# A nanobody against an EthD family reductase

The target is an EthD family reductase from Sulfobacillus, or possibly one domain of it.

Target sequence: MVSLFALYRRPADEAAFLDYYRNHHVPLARTMPGLLSLEWGHPSALAPGESAEWYIVAEMRFANRAAMDAALASSEGRAALRDVQQFAGNLVTMRVVNWE

Starting nanobody, numbered sequentially along the chain: QVQLVESGGGPVEAGGSLRLSCAASGRIPDDDLMAWFRQAPGKEREFLSVLKWSGELLSIADSVKGRFTMSRDPAKITVYLQMNGLKPEDTAVYYCAAAEGDLALFAPFWWAYDDWGQGTQVTVSS

A model of the two together, with the target as the first chain:
Amino acid sequence: MVSLFALYRRPADEAAFLDYYRNHHVPLARTMPGLLSLEWGHPSALAPGESAEWYIVAEMRFANRAAMDAALASSEGRAALRDVQQFAGNLVTMRVVNWE
Amino acid sequence: QVQLVESGGGPVEAGGSLRLSCAASGRIPDDDLMAWFRQAPGKEREFLSVLKWSGELLSIADSVKGRFTMSRDPAKITVYLQMNGLKPEDTAVYYCAAAEGDLALFAPFWWAYDDWGQGTQVTVSS
């Protein structure tokens, strides 16, 4: 089991960013072949009243690394990656987790 | 689509130098990416370096920083990888790759690249 995490810093226009993310980017990302699940949310700081470093965290799960790589290499995956570069290229960090 | 042909690989003694070349078979848009990767037996393909065809060096892997230098010759439509201070762990097949610039954020990842050369073997003896 492998997860691809997308971590987004706070944008200047949060409402516009969230509207695009929810209504355009997420539906596009859900078309990737071999994607088992996509969940996303707004992290909070552990301490009340403090700002979280990340504005949005998304987890995309795949059966294994090969399935993730095939998904990202597909026409659907490449379209999603181009989209993330376009709307969030200066804000996004991506990481892979290989679950024990 | 562009055809890529690597050359300049071969055997070399530890501490030595090699210069790899990758000739492209057609025009490369200024915003497109050209990159070097390598793959050792039993290992995943490792990113080494990437530039935009305009000449802007975008990134070089920490594992080779200070030893490897990427450059281009626009007249020959060729990119180079100058490798100095070679070590036995640099033994691998070295690949040249090309991609459209709209995937620049993902330039270190092999799945971002559309066109690949056949590879050239570099073997570093101790």

All structures and binding outcomes here are computer predictions, not measurements.

## The CDR3 loop along the target's helices

Round 1 changed the nanobody's Ala112, a CDR3 residue that grazed the target's Arg78, to Asp. The variant ranked worse than the starting design and could not be placed reliably on the target. An acid near an arginine looks attractive, but this spot may lack the room or water access that a carboxylate needs.

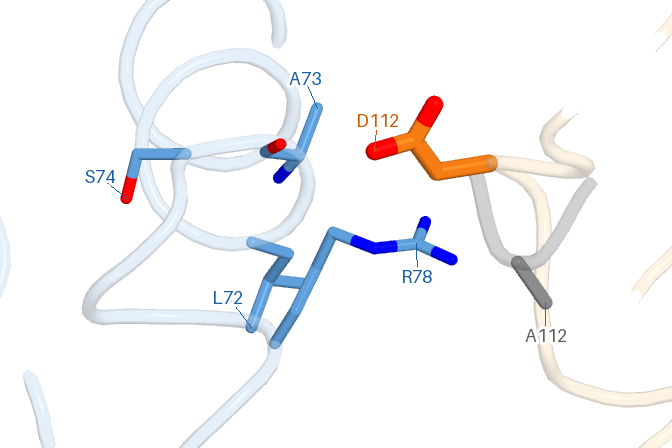
Ala112 to Asp, laid onto the earlier pose near Leu72, Ala73, Ser74 and Arg78, with the old side chain gray, the new one orange and target residues blue. Here and below, any dashes link polar atoms that lie close in one sampled model; the text counts only contacts that most of the models share.

Round 2 combined Glu100 to Asp, Gly101 to His, Trp111 to Met and Ala112 to Asp. On the target, Glu100 had formed a salt bridge with Arg82, Gly101 had brushed Gln85, and Trp111 had covered Asp69, Leu72, Ala73 and Leu81, with a backbone hydrogen bond to Arg78. Predicted binding was weaker and the pose uncertain. Losing the broad tryptophan ring could have hurt, though Asp112 was already unfavorable alone.

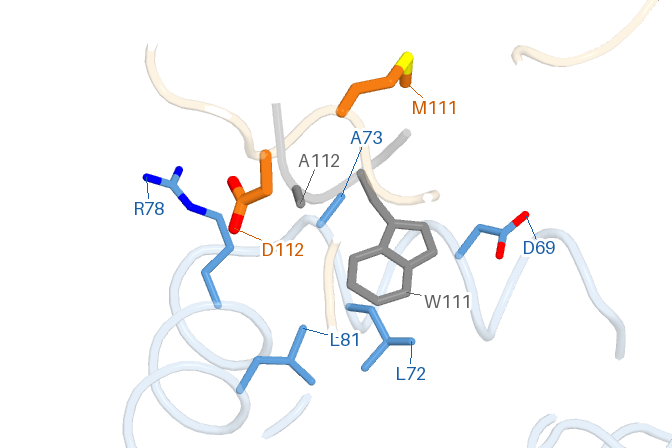
Trp111 to Met and Ala112 to Asp, with the target's Asp69, Leu72, Ala73, Arg78 and Leu81.

Leu103, which rested against the target's Leu81 and Arg82, became Lys in round 3. This was predicted to destabilize the complex, and no dependable pose emerged. Lysine probably suits neither neighbor, bringing a positive charge to a hydrophobic leucine and an already positive arginine.

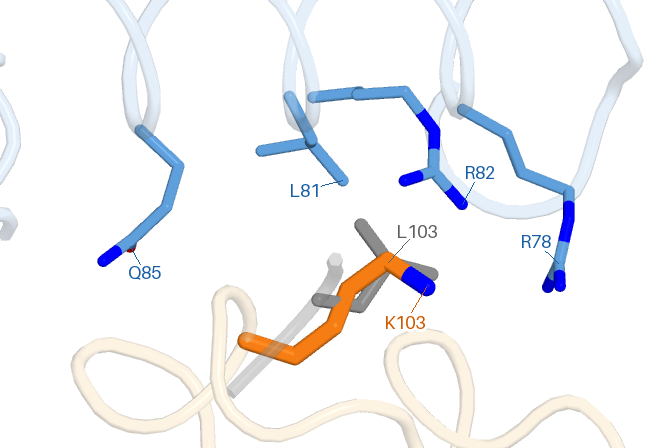
Leu103 to Lys, beside the target's Arg78, Leu81, Arg82 and Gln85.

Round 4 took Tyr113, only marginally in contact with the target's Arg78, to Asn. The design ranked worse, and its placement was unclear. So faint a contact does not explain the loss; the ring may instead support the loop's own fold.

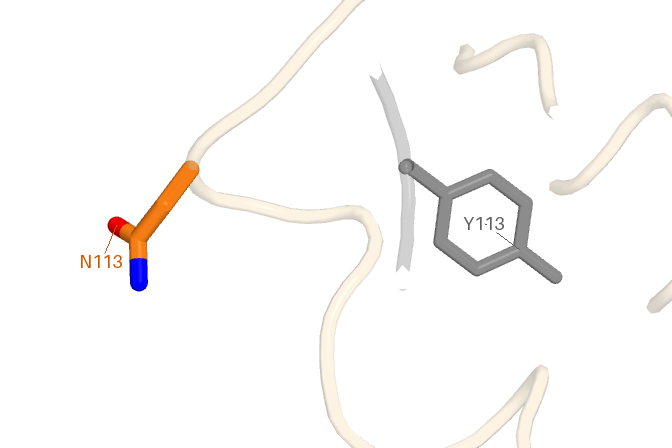
Tyr113 to Asn, laid onto the earlier pose, with no target residue near enough to draw.

## The loop around Leu81 and Gln85

In round 5, Asp102 went to Glu, Leu103 to His, Leu105 to Glu and Trp110 to Lys. Asp102 had been salt-bridged to the target's Arg82, next to Leu103. Both Asp102 and Leu105 had made backbone hydrogen bonds to the target's Gln85, and Trp110 had lain against its Asp69. The variant was predicted to bind far more weakly, with no settled pose. Making so many hydrophobic side chains polar probably gave up too much nonpolar contact.

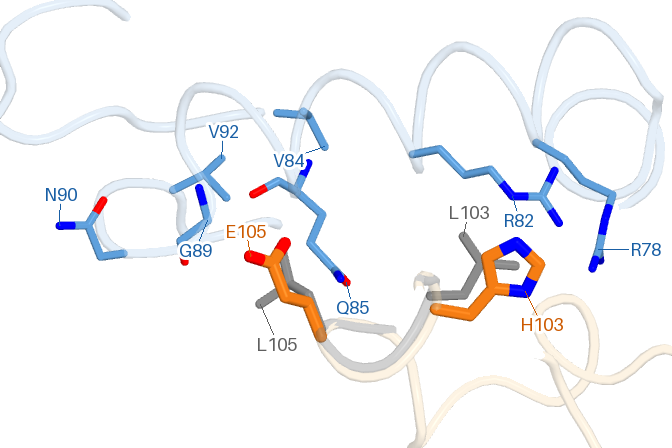
Leu105 to Glu and Leu103 to His, laid onto the earlier pose near target residues including Arg78, Arg82, Gln85 and Val92.

Round 6 brought Leu105 to Ile, Phe106 to Leu, Ala112 to Val and Asp114 to Ile. Phe106 had sat on the target's Leu81, Val84 and Met94, while Asp114 had formed a salt bridge with its Arg78. The result ranked worse and had no trustworthy pose. Even swaps among hydrophobic residues change shape, and here an acid was lost as well, so the cause could not be isolated.

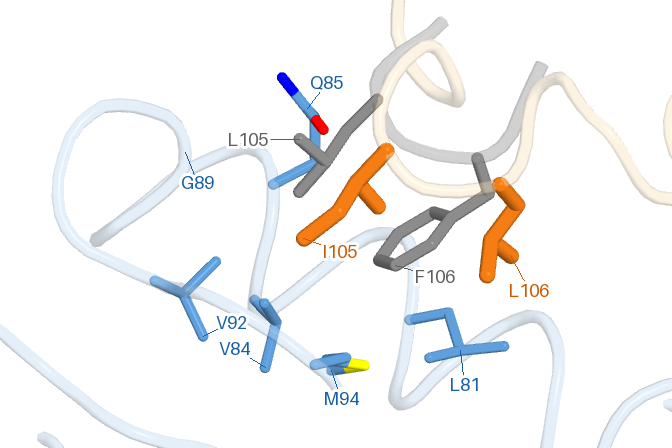
Leu105 to Ile and Phe106 to Leu, with target residues including Leu81, Val84, Gln85 and Met94.

The mutations in round 7 were Leu105 to His, Phe106 to Leu, Trp111 to Lys and Tyr113 to Trp. Of the old residues, Phe106 and Trp111 had shared the target's Leu81. The set was predicted to destabilize the complex severely, leaving its geometry in doubt. Stripping both aromatic rings from that hydrophobic surface is a plausible cause.

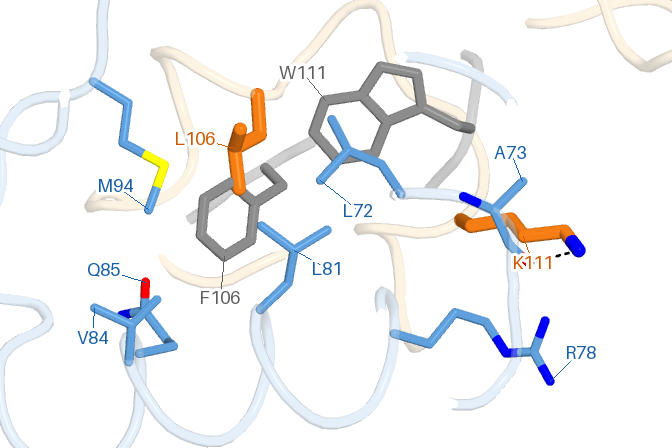
Trp111 to Lys and Phe106 to Leu, facing target residues including Leu72, Ala73, Leu81 and Met94.

Round 8 returned to Tyr113, at the edge of the target's Arg78, and made it Ser. Binding was predicted to be weaker, without a reliable pose. Like asparagine, serine is small and polar, which fitted the idea that the loop needs bulk here.

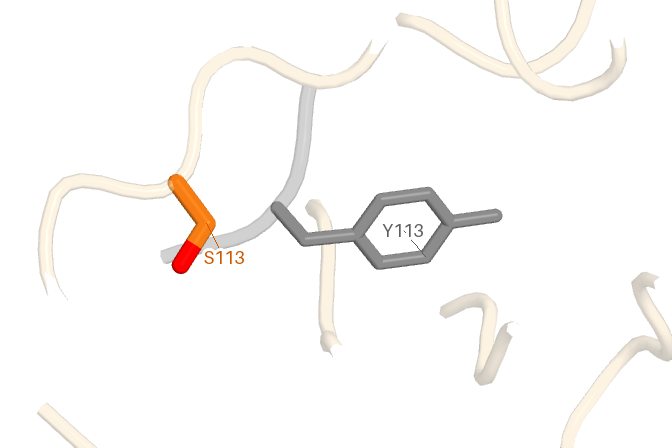
Tyr113 to Ser, with no target residue close enough to appear.

Round 9 joined Leu103 to Ala, Leu105 to Thr, Phe106 to Tyr and Tyr113 to Phe. The leucines and Phe106 had lined the target's helix from Leu81 to Gln85. This variant ranked far worse and could not be positioned with confidence. Smaller side chains may have left gaps, and tyrosine's hydroxyl may have suited the hydrophobic patch poorly. The starting sequence remained the working design.

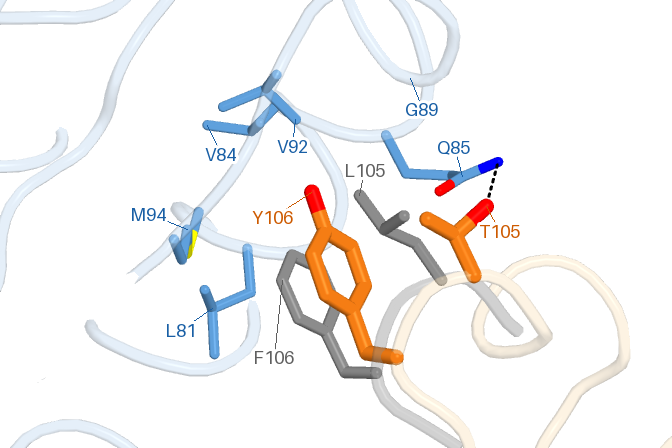
Phe106 to Tyr and Leu105 to Thr, near target residues including Leu81, Val84, Gln85 and Met94.

## Facing Arg78 and Arg82

Round 10 lengthened Asp114, the salt-bridge partner of the target's Arg78, to Glu. The nanobody was predicted to bind more tightly, and this became the working design. Glu114 lay against Arg78 without that salt bridge. Meanwhile Asp102 lost its hydrogen bond to the target's Gln85, and Phe106 lost touch with Val84. The contacts do not readily explain the gain, though the longer acid may fit the arginine better.

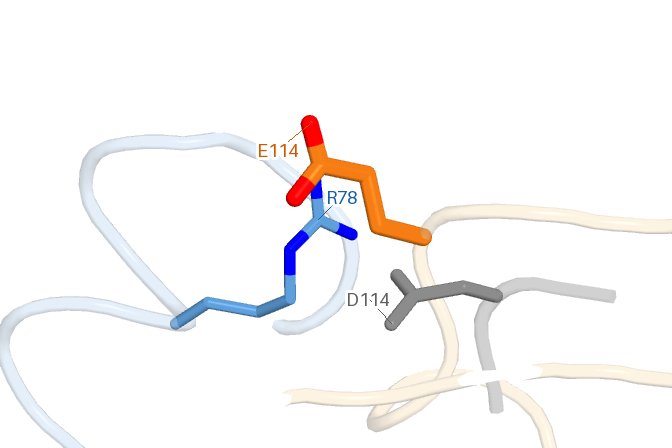
Asp114 to Glu, next to the target's Arg78.

Round 11 tried Asp102 to Gly, Leu103 to Phe, Leu105 to Met and Tyr113 to Gly. Asp102 had still been paired with the target's Arg82, and Leu103 had by now reached Arg78 as well as Leu81 and Arg82. Predicted binding was far weaker, with no clear pose. Another small residue at 113 was one suspect, and crowding by Phe103 another.

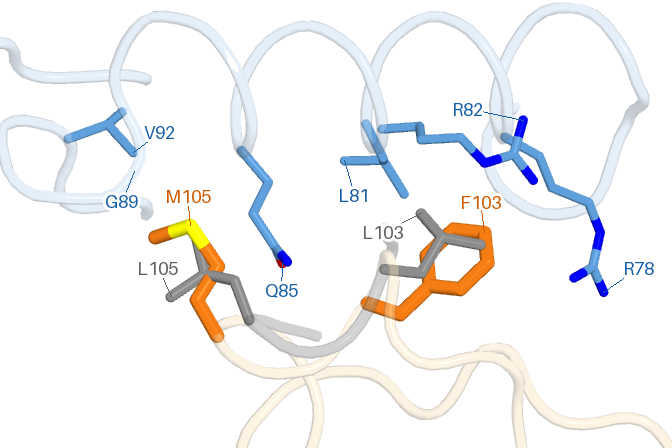
Leu103 to Phe and Leu105 to Met, with target residues including Arg78, Leu81, Arg82 and Gln85.

Round 12 made Asp102 to Gly alone, removing the side chain that bridged to the target's Arg82. It ranked far better and was carried forward. Gly102 only skimmed the target's Arg82 and Gln85, so new contacts did not account for the gain. Glycine can adopt backbone angles that strain other residues, and may have let the loop settle against the helix. The previous round's loss evidently depended on the accompanying mutations.

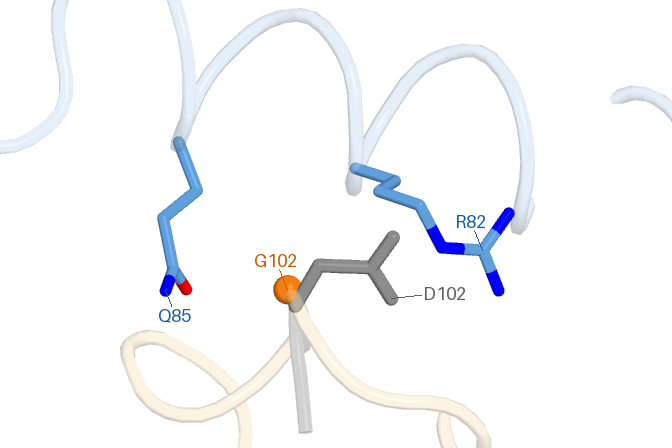
Asp102 to Gly, beside the target's Arg82 and Gln85.

In round 13, Gly102, with its light touch on the target's Arg82 and Gln85, became Ile. This was predicted to destabilize the complex greatly. Ile102 pressed against Arg82 and Gln86, but Ala104 and Leu105 lost their backbone hydrogen bonds to Gln85, and Leu103 parted from Arg78. The branched side chain probably pushed the loop out of position.

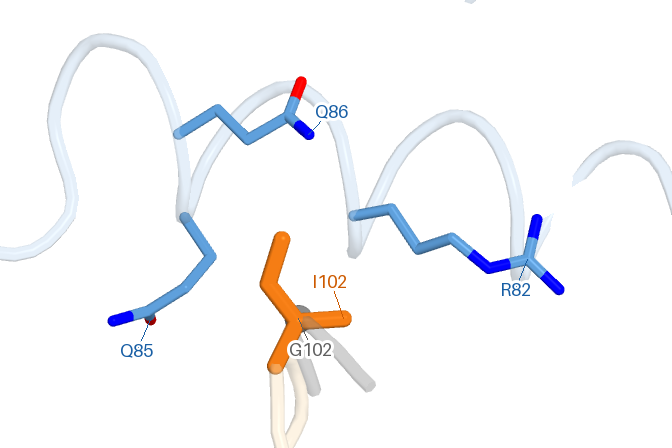
Gly102 to Ile, with the target's Arg82, Gln85 and Gln86.

## Backbone bonds to Gln85 and the surface around them

Round 14 changed Leu105 to Gly. The leucine had leaned on the target's Gln85 and hydrogen-bonded to it through the backbone. The variant ranked worse. Gly105 hardly reached Gln85, and Ala104 also lost its bond to that residue, although Phe106 regained the target's Val84. The leucine likely both supplies contact and steadies the neighboring backbone.

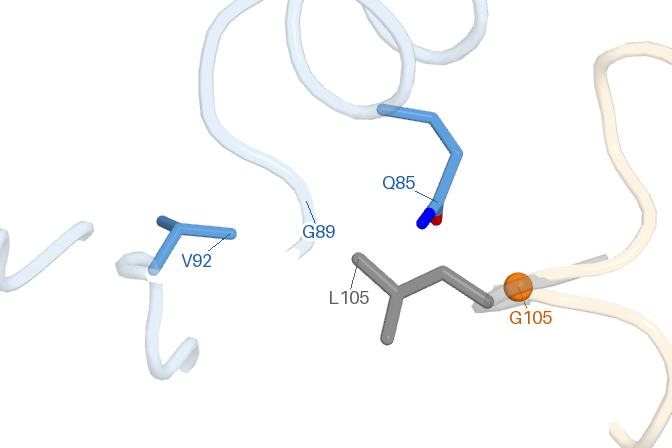
Leu105 to Gly, near the target's Gln85, Gly89 and Val92.

Round 15 combined Ala99 to Thr, Glu100 to Asp, Gly101 to Pro and Phe109 to Tyr. Glu100 had held the target's Arg82 through a salt bridge and Gly101 through a backbone hydrogen bond, while Ala99 and Phe109 had made no lasting target contact. Together the mutations were predicted to stabilize the complex, and all entered the working design.

Asp100 kept the salt bridge, Pro101 made a backbone hydrogen bond to the target's Gln85 instead, and Thr99 and Tyr109 stayed out of steady contact. Proline may have stiffened the loop in a useful shape, but no single mutation can be credited.

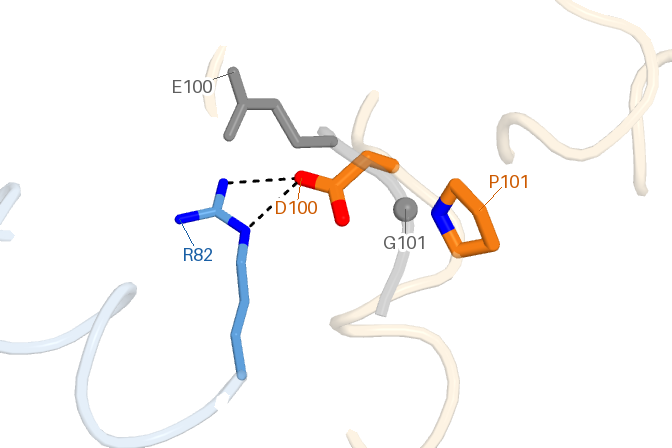
Glu100 to Asp and Gly101 to Pro, with the target's Arg82.

Ala104, whose backbone bonded to the target's Gln85, went to Val in round 16. The ranking was essentially unchanged, so the working design kept alanine. Valine preserved the bond and added no contact, suggesting that the backbone does the work here.

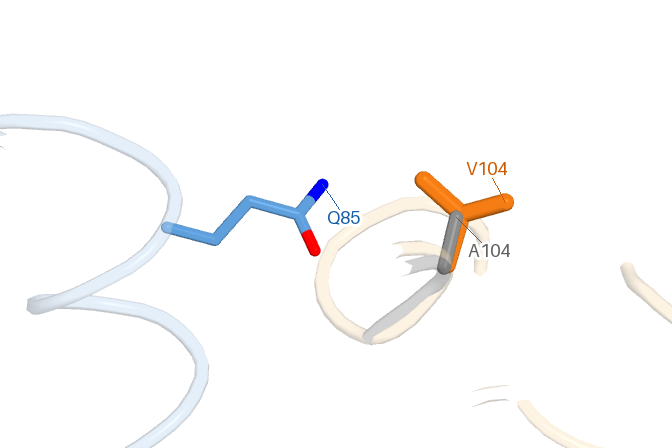
Ala104 to Val, beside the target's Gln85.

Round 17 replaced Phe106, which spanned the target's Leu81 and Met94, with Val. The nanobody was predicted to bind much more weakly. Val106 reached only Leu81, and although Leu105 picked up the target's Val92, the backbone bonds from Pro101, Ala104 and Leu105 to Gln85 all disappeared. The phenyl ring probably anchors this whole stretch of loop.

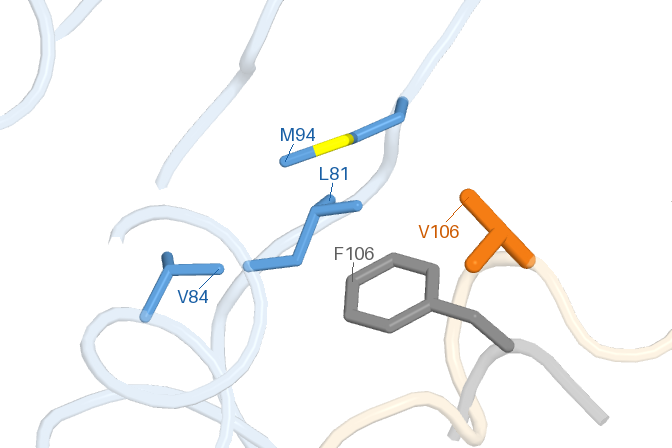
Phe106 to Val, facing the target's Leu81, Val84 and Met94.

## Side chains near the arginines

In round 18, Asp100, salt-bridged to the target's Arg82, became Trp. The design ranked far worse. Tryptophan can stack on arginine, but this one made only glancing contact, apparently a poor substitute for the charge pair that both Glu and Asp had provided.

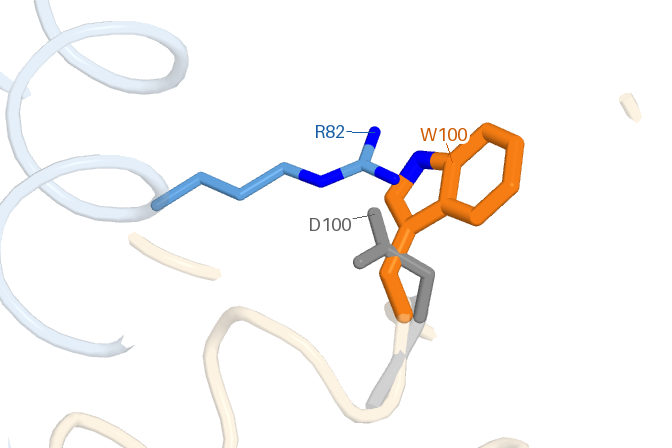
Asp100 to Trp, next to the target's Arg82.

Round 19 applied Ala112 to Asp to the working design, where the alanine still just brushed the target's Arg78. Predicted binding was far weaker, and the pose became unreliable. As in round 1, a nearby arginine did not seem enough to accommodate an acid.

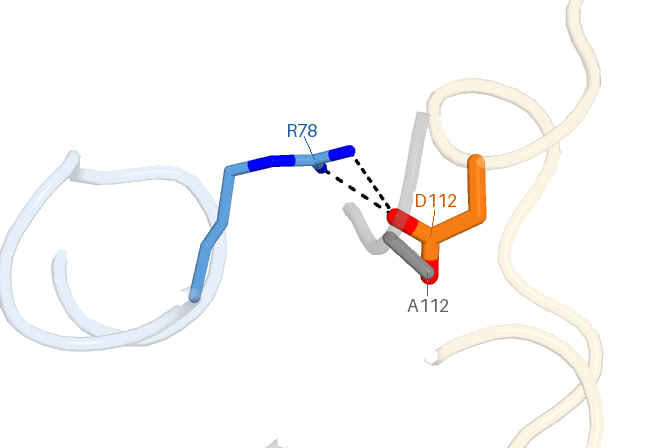
Ala112 to Asp, near the target's Arg78.

## The resulting complex

The best design came from round 15: QVQLVESGGGPVEAGGSLRLSCAASGRIPDDDLMAWFRQAPGKEREFLSVLKWSGELLSIADSVKGRFTMSRDPAKITVYLQMNGLKPEDTAVYYCAATDPGLALFAPYWWAYEDWGQGTQVTVSS

It carried Ala99 to Thr, Glu100 to Asp, Gly101 to Pro, Asp102 to Gly, Phe109 to Tyr and Asp114 to Glu. It ranked far better than the start, and its interface was predicted with confidence.

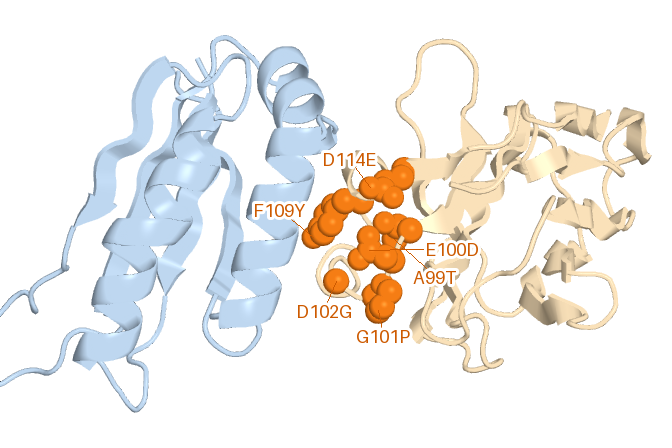
The whole final complex, with the target pale blue, the nanobody pale orange and the side chains that differ from the start as orange spheres.

## What this target wants from a binder

The predictions favor large hydrophobic side chains along the target's helices. The nanobody's Leu103, Phe106 and Trp111 surrounded the target's Leu81, with Phe106 extending to Met94 and Trp110 and Trp111 covering Asp69 and Ala73. Single mutations supported Leu103 and Phe106, whereas the tryptophans were only changed alongside other residues.

They also favor well-placed acids. In the best design, Asp100 and Glu114 both formed salt bridges with the target's Arg82, and Glu114 also lay against Arg78. The target's Gln85 was held by backbone bonds from Pro101, Ala104 and Leu105, in a loop that fared best with glycine at 102 and leucine at 105.

In the nanobody, the predictions argue against Asp at 112, Lys at 103, Asp or Ile at 102, a small residue at 105, 106 or 113, and Trp in place of the acid at 100. Framework Glu44 remained near the target's like-charged Asp69, a possible repulsion that no round tested.